Nanobody edits at the edge strand of a SirA family protein

An aspartate near the end of the first strand marks this site on a SirA family protein from Bacillota, where a nanobody meets both the strand and a neighbouring helix. All structures and outcomes here are computed, and no binding has been measured.

Target sequence: MEAVVDARGLMCPEPVLLTRRELQRLKKGKVRVIVDAAAARDNVTRLAQHEGWRVSVREEGNTWLLILEKD

Starting nanobody: QVQLVESGGGSVQAGGSLRLSCAASGSTSSLRIYGWFRQAPGKEREGVAALLSGSGFTYYANSVKGRFTVSLDNAKNTVYLQMNSLKPEDTALYYCAAAEATNTISLDESYYDYWGQGTQVTVSA

The two are predicted to dock like this:
């Protein structure tokens, strides 16, 4: 089960709120989050880790793809 | 209330192309996600392609990447699925689906609220 959250252009706290909603909805699986601010990258990472999801980050210019996974 | 109507299905030889259309009508201003799904005989329905209308972000099933392209004409509230290099295993009933007010795109059908009736695509060897 897989979802992608496009959080580019969103101001805090929207990237975190959108991500939390999806993590709670899925409970396990894979969520990809796209952000364009370093603060959003860090805050989504902390949220995901706190909720027990593994985080991988891929950087592409000023955009980051966060891959969140939980078995 | 939203209604989705698919068209453009038909029969084609392997290697051929088809373009599916899905016209959305009714209260369409809040639609944010469009998706294409398909169901082959004896198989579960599966997500094929999806598009997030605001950003234009697209997501594809691995089985169709590089062959299928989803696009949206905002002025006509019509989403398209261009299917190239068709294979017999692409034979299925193709459904258009849509959902409101979200920044999340998925090929999981539970994310979609509105569904069309389907259009048949048959690819012969």
């Amino acid at each position: 089960m897989e979802a992608v959250v496009d959080a580019r252009g969103l101001m805090c706290p929207e990237p975190v709120l959108l991500t939390r909603r999806e993590l709670q909805r899925l409970k396990k699986g894979k969520v990809r989050v796209i952000v364009d601010a370093a603060a959003a990258r860090d805050n989504v990472t902390r949220l995901a880790q706190h909720e027990g999801w593994r985080v991988s980050v891929r950087e592409e210019g000023n955009t980051w793809l966060l891959i969140l996974e939980k078995d | 209330q939203v209604q989705l109507v698919e068209s453009g299905g038909g029969s084609v030889q392997a290697g051929g192309s088809l373009r599916l259309s899905c016209a959305a009508s009714g209260s369409t201003s809040s639609l944010r996600i469009y998706g294409w799904f398909r169901q082959a005989p004896g198989k579960e329905r599966e997500g094929v392609a999806a598009l997030l209308s605001g950003s234009g972000f697209t997501y594809y099933a691995n089985s169709v990447k590089g062959r299928f392209t989803v696009s949206l004409d905002n002025a006509k509230n019509t989403v398209y699925l261009q299917m190239n290099s068709l294979k017999p295993e692409d034979t299925a009933l193709y459904y258009c689906a849509a959902a409101e007010a979200t920044n999340t795109i998925s090929l999981d059908e539970s994310y979609y609220d509105y569904w069309g009736q389907g259009t048949q695509v048959t690819v012969s060897a």

Numbering is sequential along each chain, with no antibody scheme. The nanobody's CDR3 pairs backbone to backbone with target Val4 and that aspartate, Asp6, while CDR2 covers the adjacent sheet. Every edit is in the nanobody, and each trial is compared with the template, the best design so far.

The first trial changes tyrosine 59 to serine, threonine 104 to valine and tyrosine 111 to aspartate, and scores below the starting design. The original side chains hydrogen-bond to the target, Tyr59 to Glu2 and Arg32, and Thr104 and Tyr111 to Glu22. The variant has no reliable pose, and no single edit can be blamed.

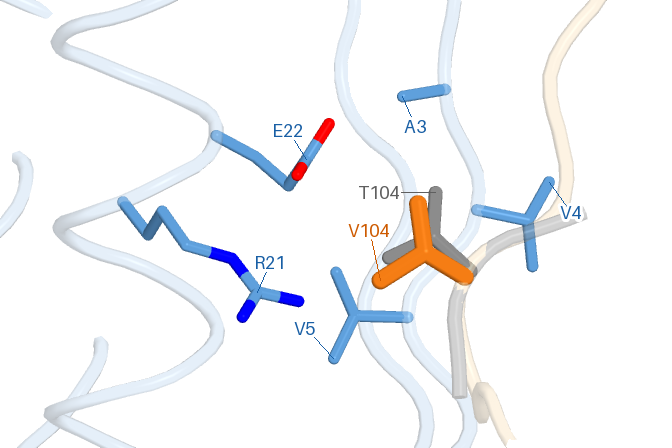
Threonine 104 to valine near target Val5 and Glu22, with the old side chain gray, the new one orange and target residues blue. These views use one predicted model apiece and draw its polar contacts as dashes; the text goes by what most predictions agree on, which may be fewer bonds.

With threonine 104 to serine and tyrosine 111 to asparagine, predicted affinity falls, and the binder's placement is uncertain. Both replacements can still form hydrogen bonds, but they are smaller, and asparagine probably cannot match the ring's packing on target Ala3 and Arg25.

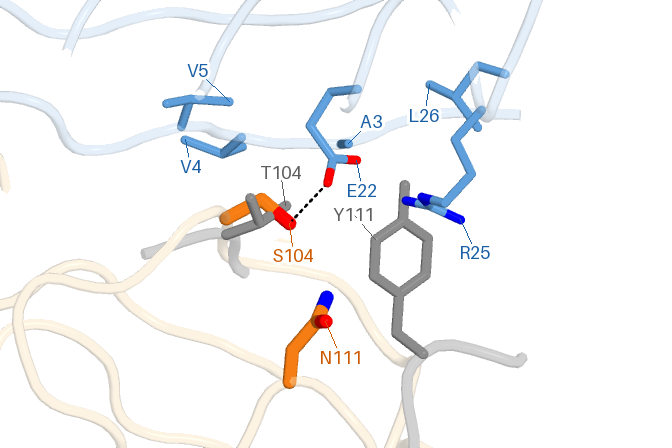
Threonine 104 to serine and tyrosine 111 to asparagine, with target Ala3, Glu22 and Arg25.

Phenylalanine 57 to glycine, asparagine 103 to aspartate and threonine 104 to isoleucine together come out behind in the prediction. No dependable complex emerges. Glycine removes the ring that covers target Val4 and Ile34, and aspartate brings a like charge near target Asp6; either could contribute.

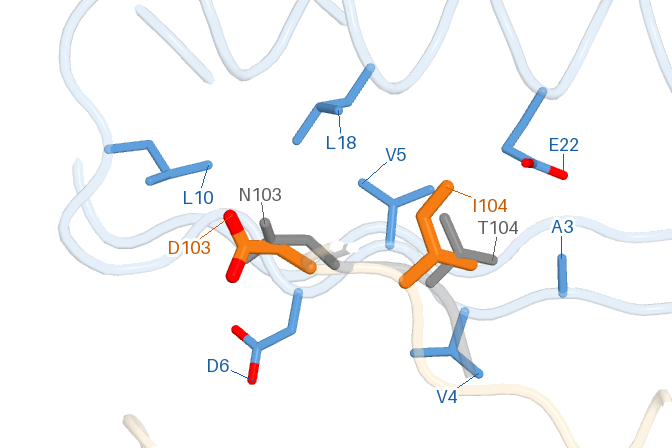
Asparagine 103 to aspartate and threonine 104 to isoleucine, with target Asp6, Leu18 and Glu22.

Threonine 104 to tryptophan is predicted to destabilize the complex. The threonine sits against Glu22, where the target's helix meets its strand. The variant cannot be placed with confidence, suggesting too little room for an indole.

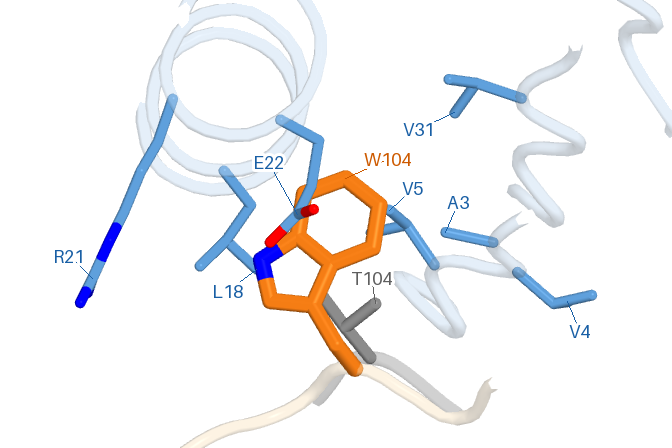
Threonine 104 to tryptophan, laid onto the template's pose near target Val5, Leu18 and Glu22.

Serine 110 to glutamate is expected to reduce affinity. The serine bonds to target Arg25 through its backbone, and an acid would seem a natural partner for that arginine. Yet the pose becomes unreliable, which the contacts do not explain.

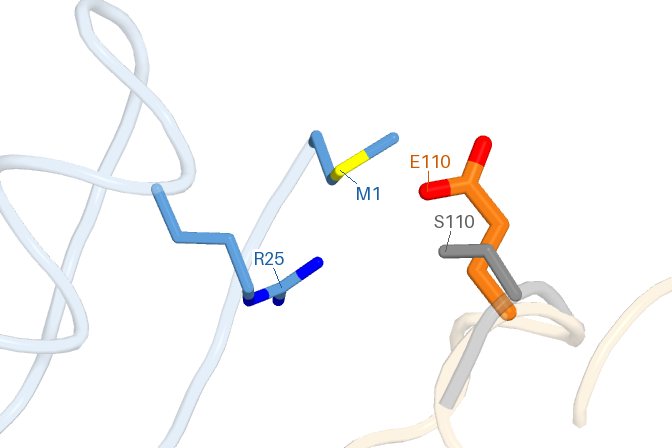
Serine 110 to glutamate beside target Met1 and Arg25.

Phenylalanine 57 to arginine, asparagine 103 to threonine and serine 110 to lysine score below the template, again without a settled pose. Arginine puts a charge on the target's hydrophobic Val4 and Ile34, and lysine may repel its Arg25, but the effects cannot be separated.

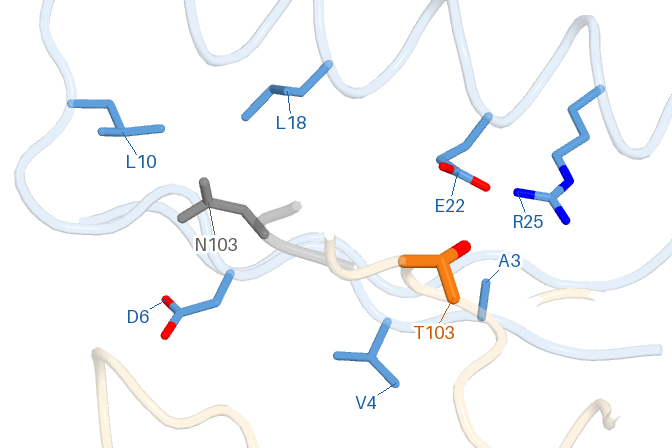
Asparagine 103 to threonine, laid onto the template's pose near target Asp6 and Leu18.

Phenylalanine 57 to leucine raises predicted affinity, and the variant becomes the template. The ring lies on target Val4 and Ile34, whereas leucine keeps only the Ile34 contact. Since no contact is gained here, the benefit may come from an easier fit of a smaller hydrophobic group against the sheet.

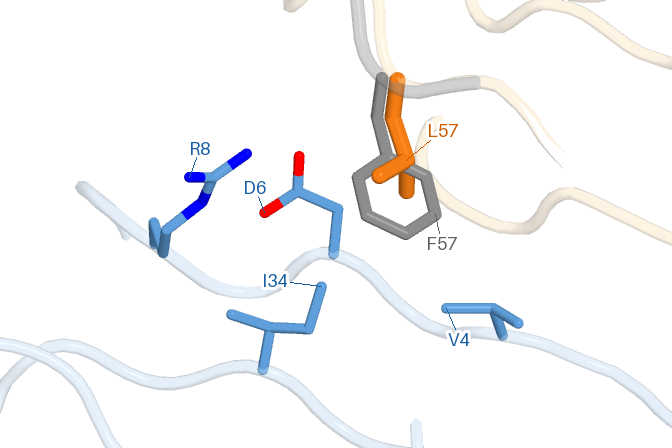
Phenylalanine 57 to leucine over target Val4, Asp6 and Ile34.

Serine 106 to threonine with aspartate 108 to glycine comes out behind in the prediction. Threonine preserves the serine's hydrogen bond to the backbone of target Glu2 and its packing on Ala3. Glycine gives up nearly all contact with target Met1, making it the likelier cause.

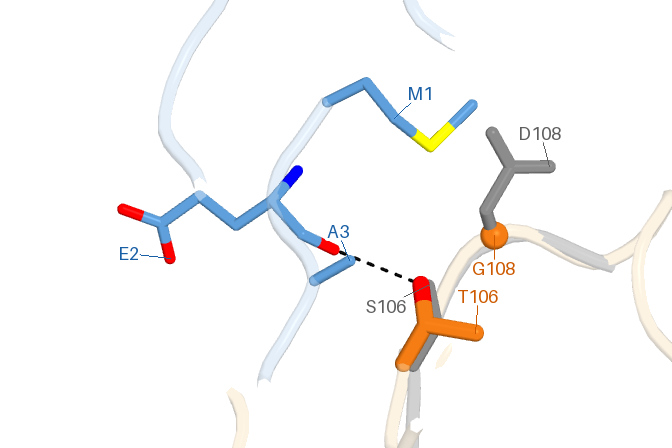
Serine 106 to threonine and aspartate 108 to glycine, with target Met1, Glu2 and Ala3.

For leucine 57 to tyrosine with serine 106 to asparagine, predicted affinity falls sharply and no trustworthy pose remains. Tyrosine returns a bulky ring to the surface of target Ile34, while asparagine may be too long for the serine's bond to the target backbone.

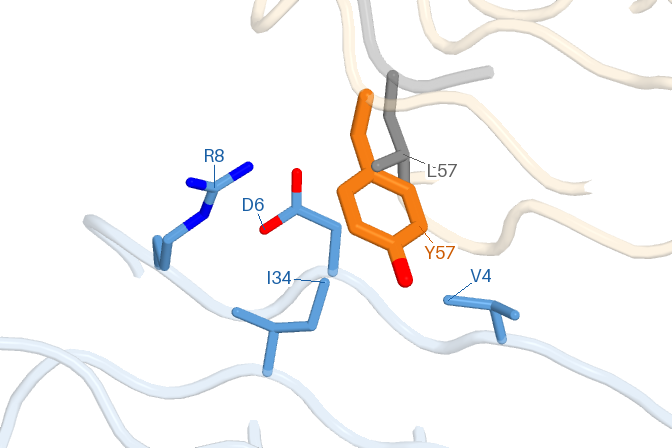
Leucine 57 to tyrosine over target Val4, Asp6 and Ile34.

Asparagine 103 to isoleucine scores far below the template. The asparagine pairs with target Asp6 through the main chain, adds a side-chain bond to that residue's backbone and touches target Leu18. Isoleucine leaves the pose unresolved. It cannot make the side-chain bond, and its branched shape may fit too poorly to compensate.

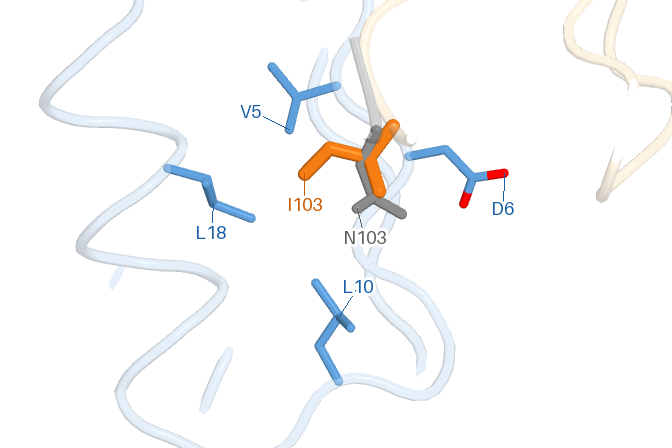
Asparagine 103 to isoleucine near target Asp6, Leu10 and Leu18.

Aspartate 108 to methionine with serine 110 to aspartate is predicted to stabilize the complex, and both edits are kept. Where Asp108 packs only on target Met1, the flexible, nonpolar methionine also reaches Glu2 and Leu26. Ser110 only grazes target Arg25 in the template, while aspartate makes a backbone hydrogen bond and a salt bridge with it. Either gain could matter.

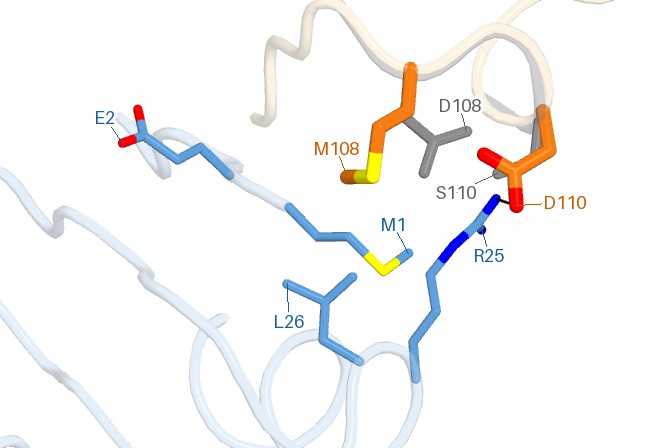
Aspartate 108 to methionine and serine 110 to aspartate, with target Met1, Arg25 and Leu26.

Isoleucine 33 to arginine, asparagine 103 to tyrosine and threonine 104 to valine come out ahead in the prediction, forming the new template. Tyrosine keeps the main-chain pairing with target Asp6 and trades the side-chain bond for packing across both Leu10 and Leu18, a plausible source of the gain. Valine rests on target Glu22, as threonine does in the preceding template. Position 33 in CDR1 makes no lasting contact before or after, and binder Tyr59 loses its packing on target Glu2.

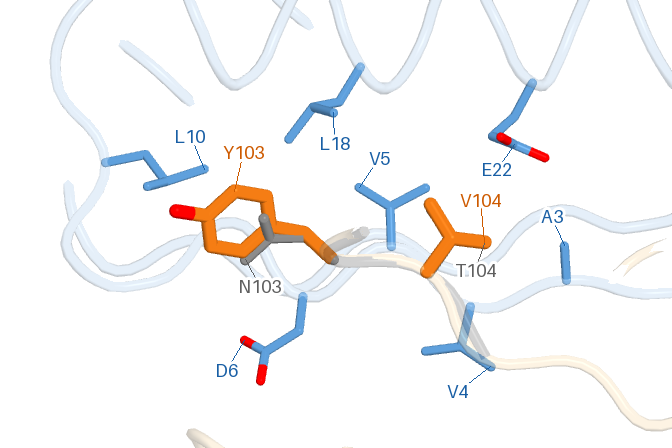
Asparagine 103 to tyrosine and threonine 104 to valine, with target Leu10, Leu18 and Glu22.

Tyrosine 111 to arginine is expected to reduce affinity greatly. The tyrosine packs on target Ala3, Glu22 and Arg25 and donates a hydrogen bond to Glu22. Arginine yields no reliable pose, perhaps because it lacks the ring and brings positive charge beside Arg25.

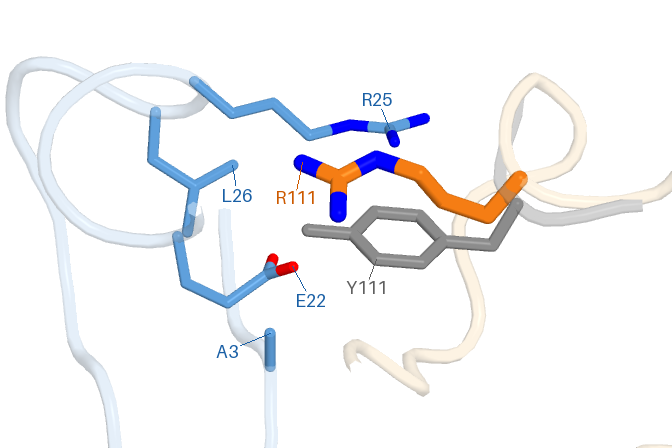
Tyrosine 111 to arginine, laid onto the template's pose near target Ala3, Glu22 and Arg25.

Alanine 101 to glutamate with threonine 102 to proline scores above the template and replaces it. Alanine has no steady contact, but glutamate reaches Arg21 on the target helix and forms a salt bridge. Proline drops the threonine's faint touch on Arg21 and may stiffen the loop, though neither edit is tested alone.

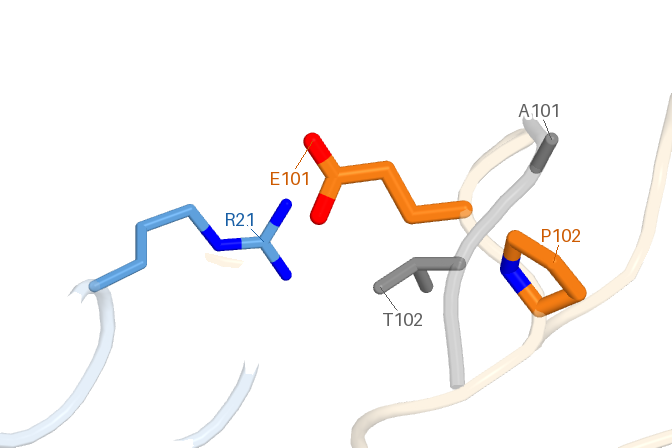
Alanine 101 to glutamate and threonine 102 to proline beside target Arg21.

Leucine 57 to methionine with methionine 108 to phenylalanine is predicted to destabilize the complex severely. Methionine 57 retains the leucine's packing, now on target Asp6 and Ile34. Phenylalanine loses target Met1 and Leu26, which suggests that a rigid ring cannot settle where the flexible chain does.

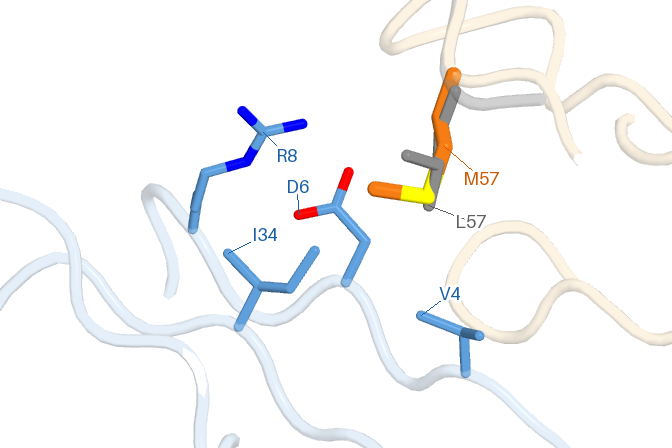
Leucine 57 to methionine over target Asp6 and Ile34.

Predicted affinity falls with methionine 108 to glutamate and aspartate 110 to glutamate. Glu108 still touches target Met1 but not Leu26, and Glu110 loses the backbone bond to target Arg25, only brushing it and Met1. Together with the earlier glutamate at 110, this suggests that length matters there as well as charge.

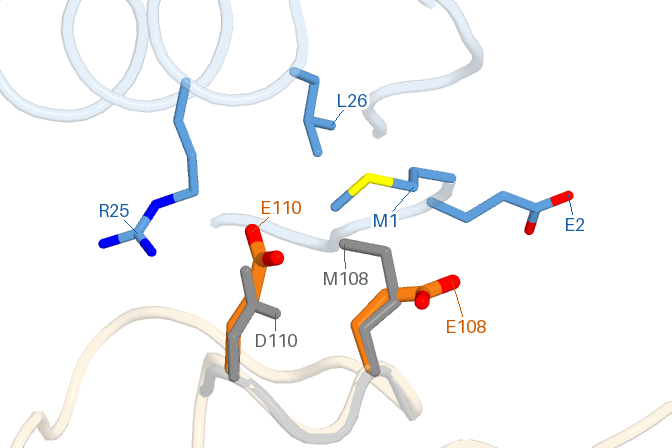
Methionine 108 to glutamate and aspartate 110 to glutamate, with target Met1, Arg25 and Leu26.

Serine 55 to histidine with tyrosine 111 to serine comes out far behind in the prediction, with no credible pose. Histidine replaces the small hydroxyl that bonds to target Asp6, and serine is probably too short to span target Ala3, Glu22 and Arg25 as the tyrosine does.

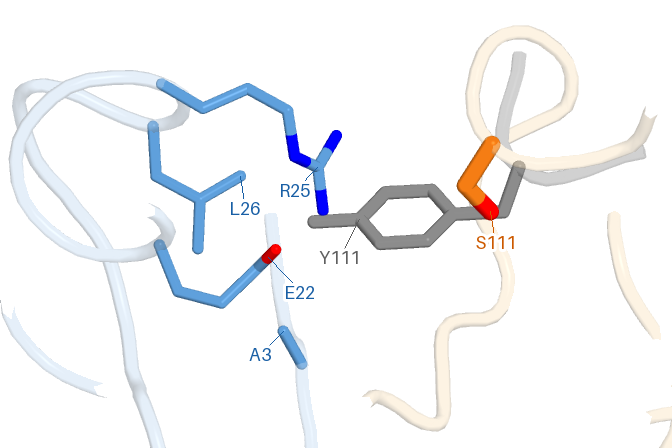
Tyrosine 111 to serine near target Ala3, Glu22 and Arg25.

Tyrosine 103 to arginine with tyrosine 111 to arginine scores below the template. Arg103 keeps the main-chain pairing and leucine packing, and adds bonds to the backbone of target Asp6 and Arg8. Arg111 forms a salt bridge with target Glu22 but leaves Ala3 and sits close to the like charge of Arg25. Elsewhere, binder Tyr59 regains packing on target Glu2, but Ser106 and Asp110 lose their hydrogen bonds and Glu101 nears target Glu22. The repulsions and losses appear to outweigh the gains.

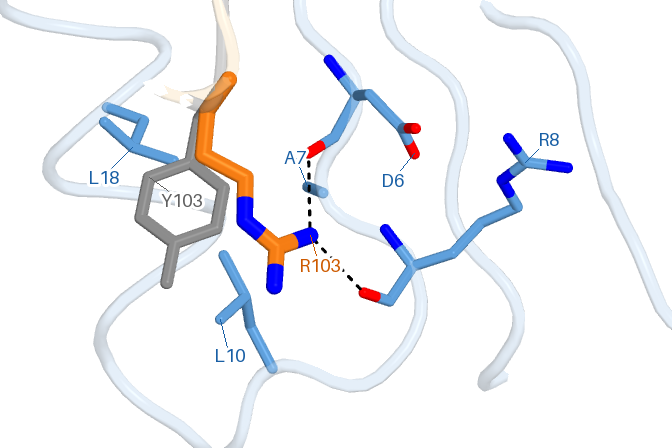
Tyrosine 103 to arginine near target Asp6, Arg8, Leu10 and Leu18.

With leucine 57 to phenylalanine and tyrosine 103 to aspartate, predicted affinity falls steeply and the pose is in doubt. The first edit reverses an earlier gain. The second takes the ring off target Leu10 and Leu18 and places an acid near Asp6, probably adding to the cost.

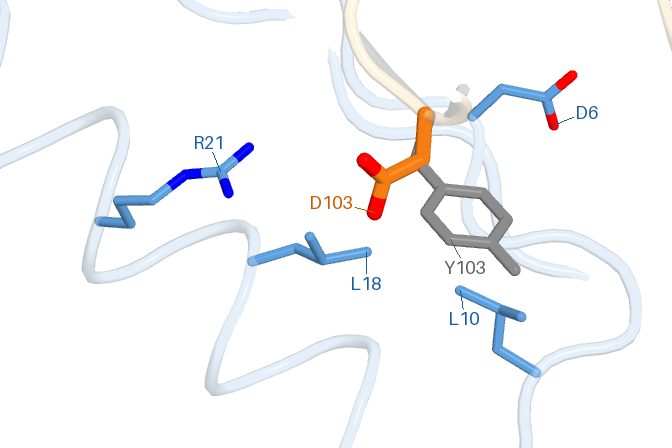
Tyrosine 103 to aspartate, laid onto the template's pose near target Asp6, Leu10 and Leu18.

The best design overall is the template carrying Arg33, Leu57, Glu101, Pro102, Tyr103, Val104, Met108 and Asp110. It scores far above the starting design, and its interface is predicted with confidence.

Final nanobody: QVQLVESGGGSVQAGGSLRLSCAASGSTSSLRRYGWFRQAPGKEREGVAALLSGSGLTYYANSVKGRFTVSLDNAKNTVYLQMNSLKPEDTALYYCAAAEEPYVISLMEDYYDYWGQGTQVTVSA

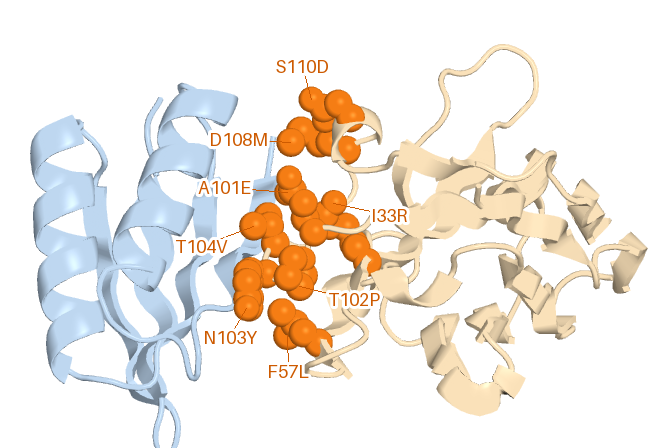
The final complex, with the target pale blue, the binder pale orange and side chains that differ from the start as orange spheres.

The predictions favor a binder whose positions 103 and 105 pair with the target backbone at Asp6 and Val4, supported by Ser55, Tyr59 and Ser106 bonding to target Asp6 and Glu2. They favor leucine at 57 over target Ile34, tyrosine at 103 across Leu10 and Leu18, a compact residue at 104, and flexible methionine at 108 against Met1 and Leu26. Facing the target helix, they favor glutamate at 101 for Arg21, aspartate at 110 for Arg25, and tyrosine at 111, where every variant with a replacement falls behind. Single edits argue against phenylalanine at 57, isoleucine at 103, tryptophan at 104, glutamate at 110 and arginine at 111. Combined edits argue, less directly, against an acid at 103 and against glycine, glutamate or phenylalanine at 108.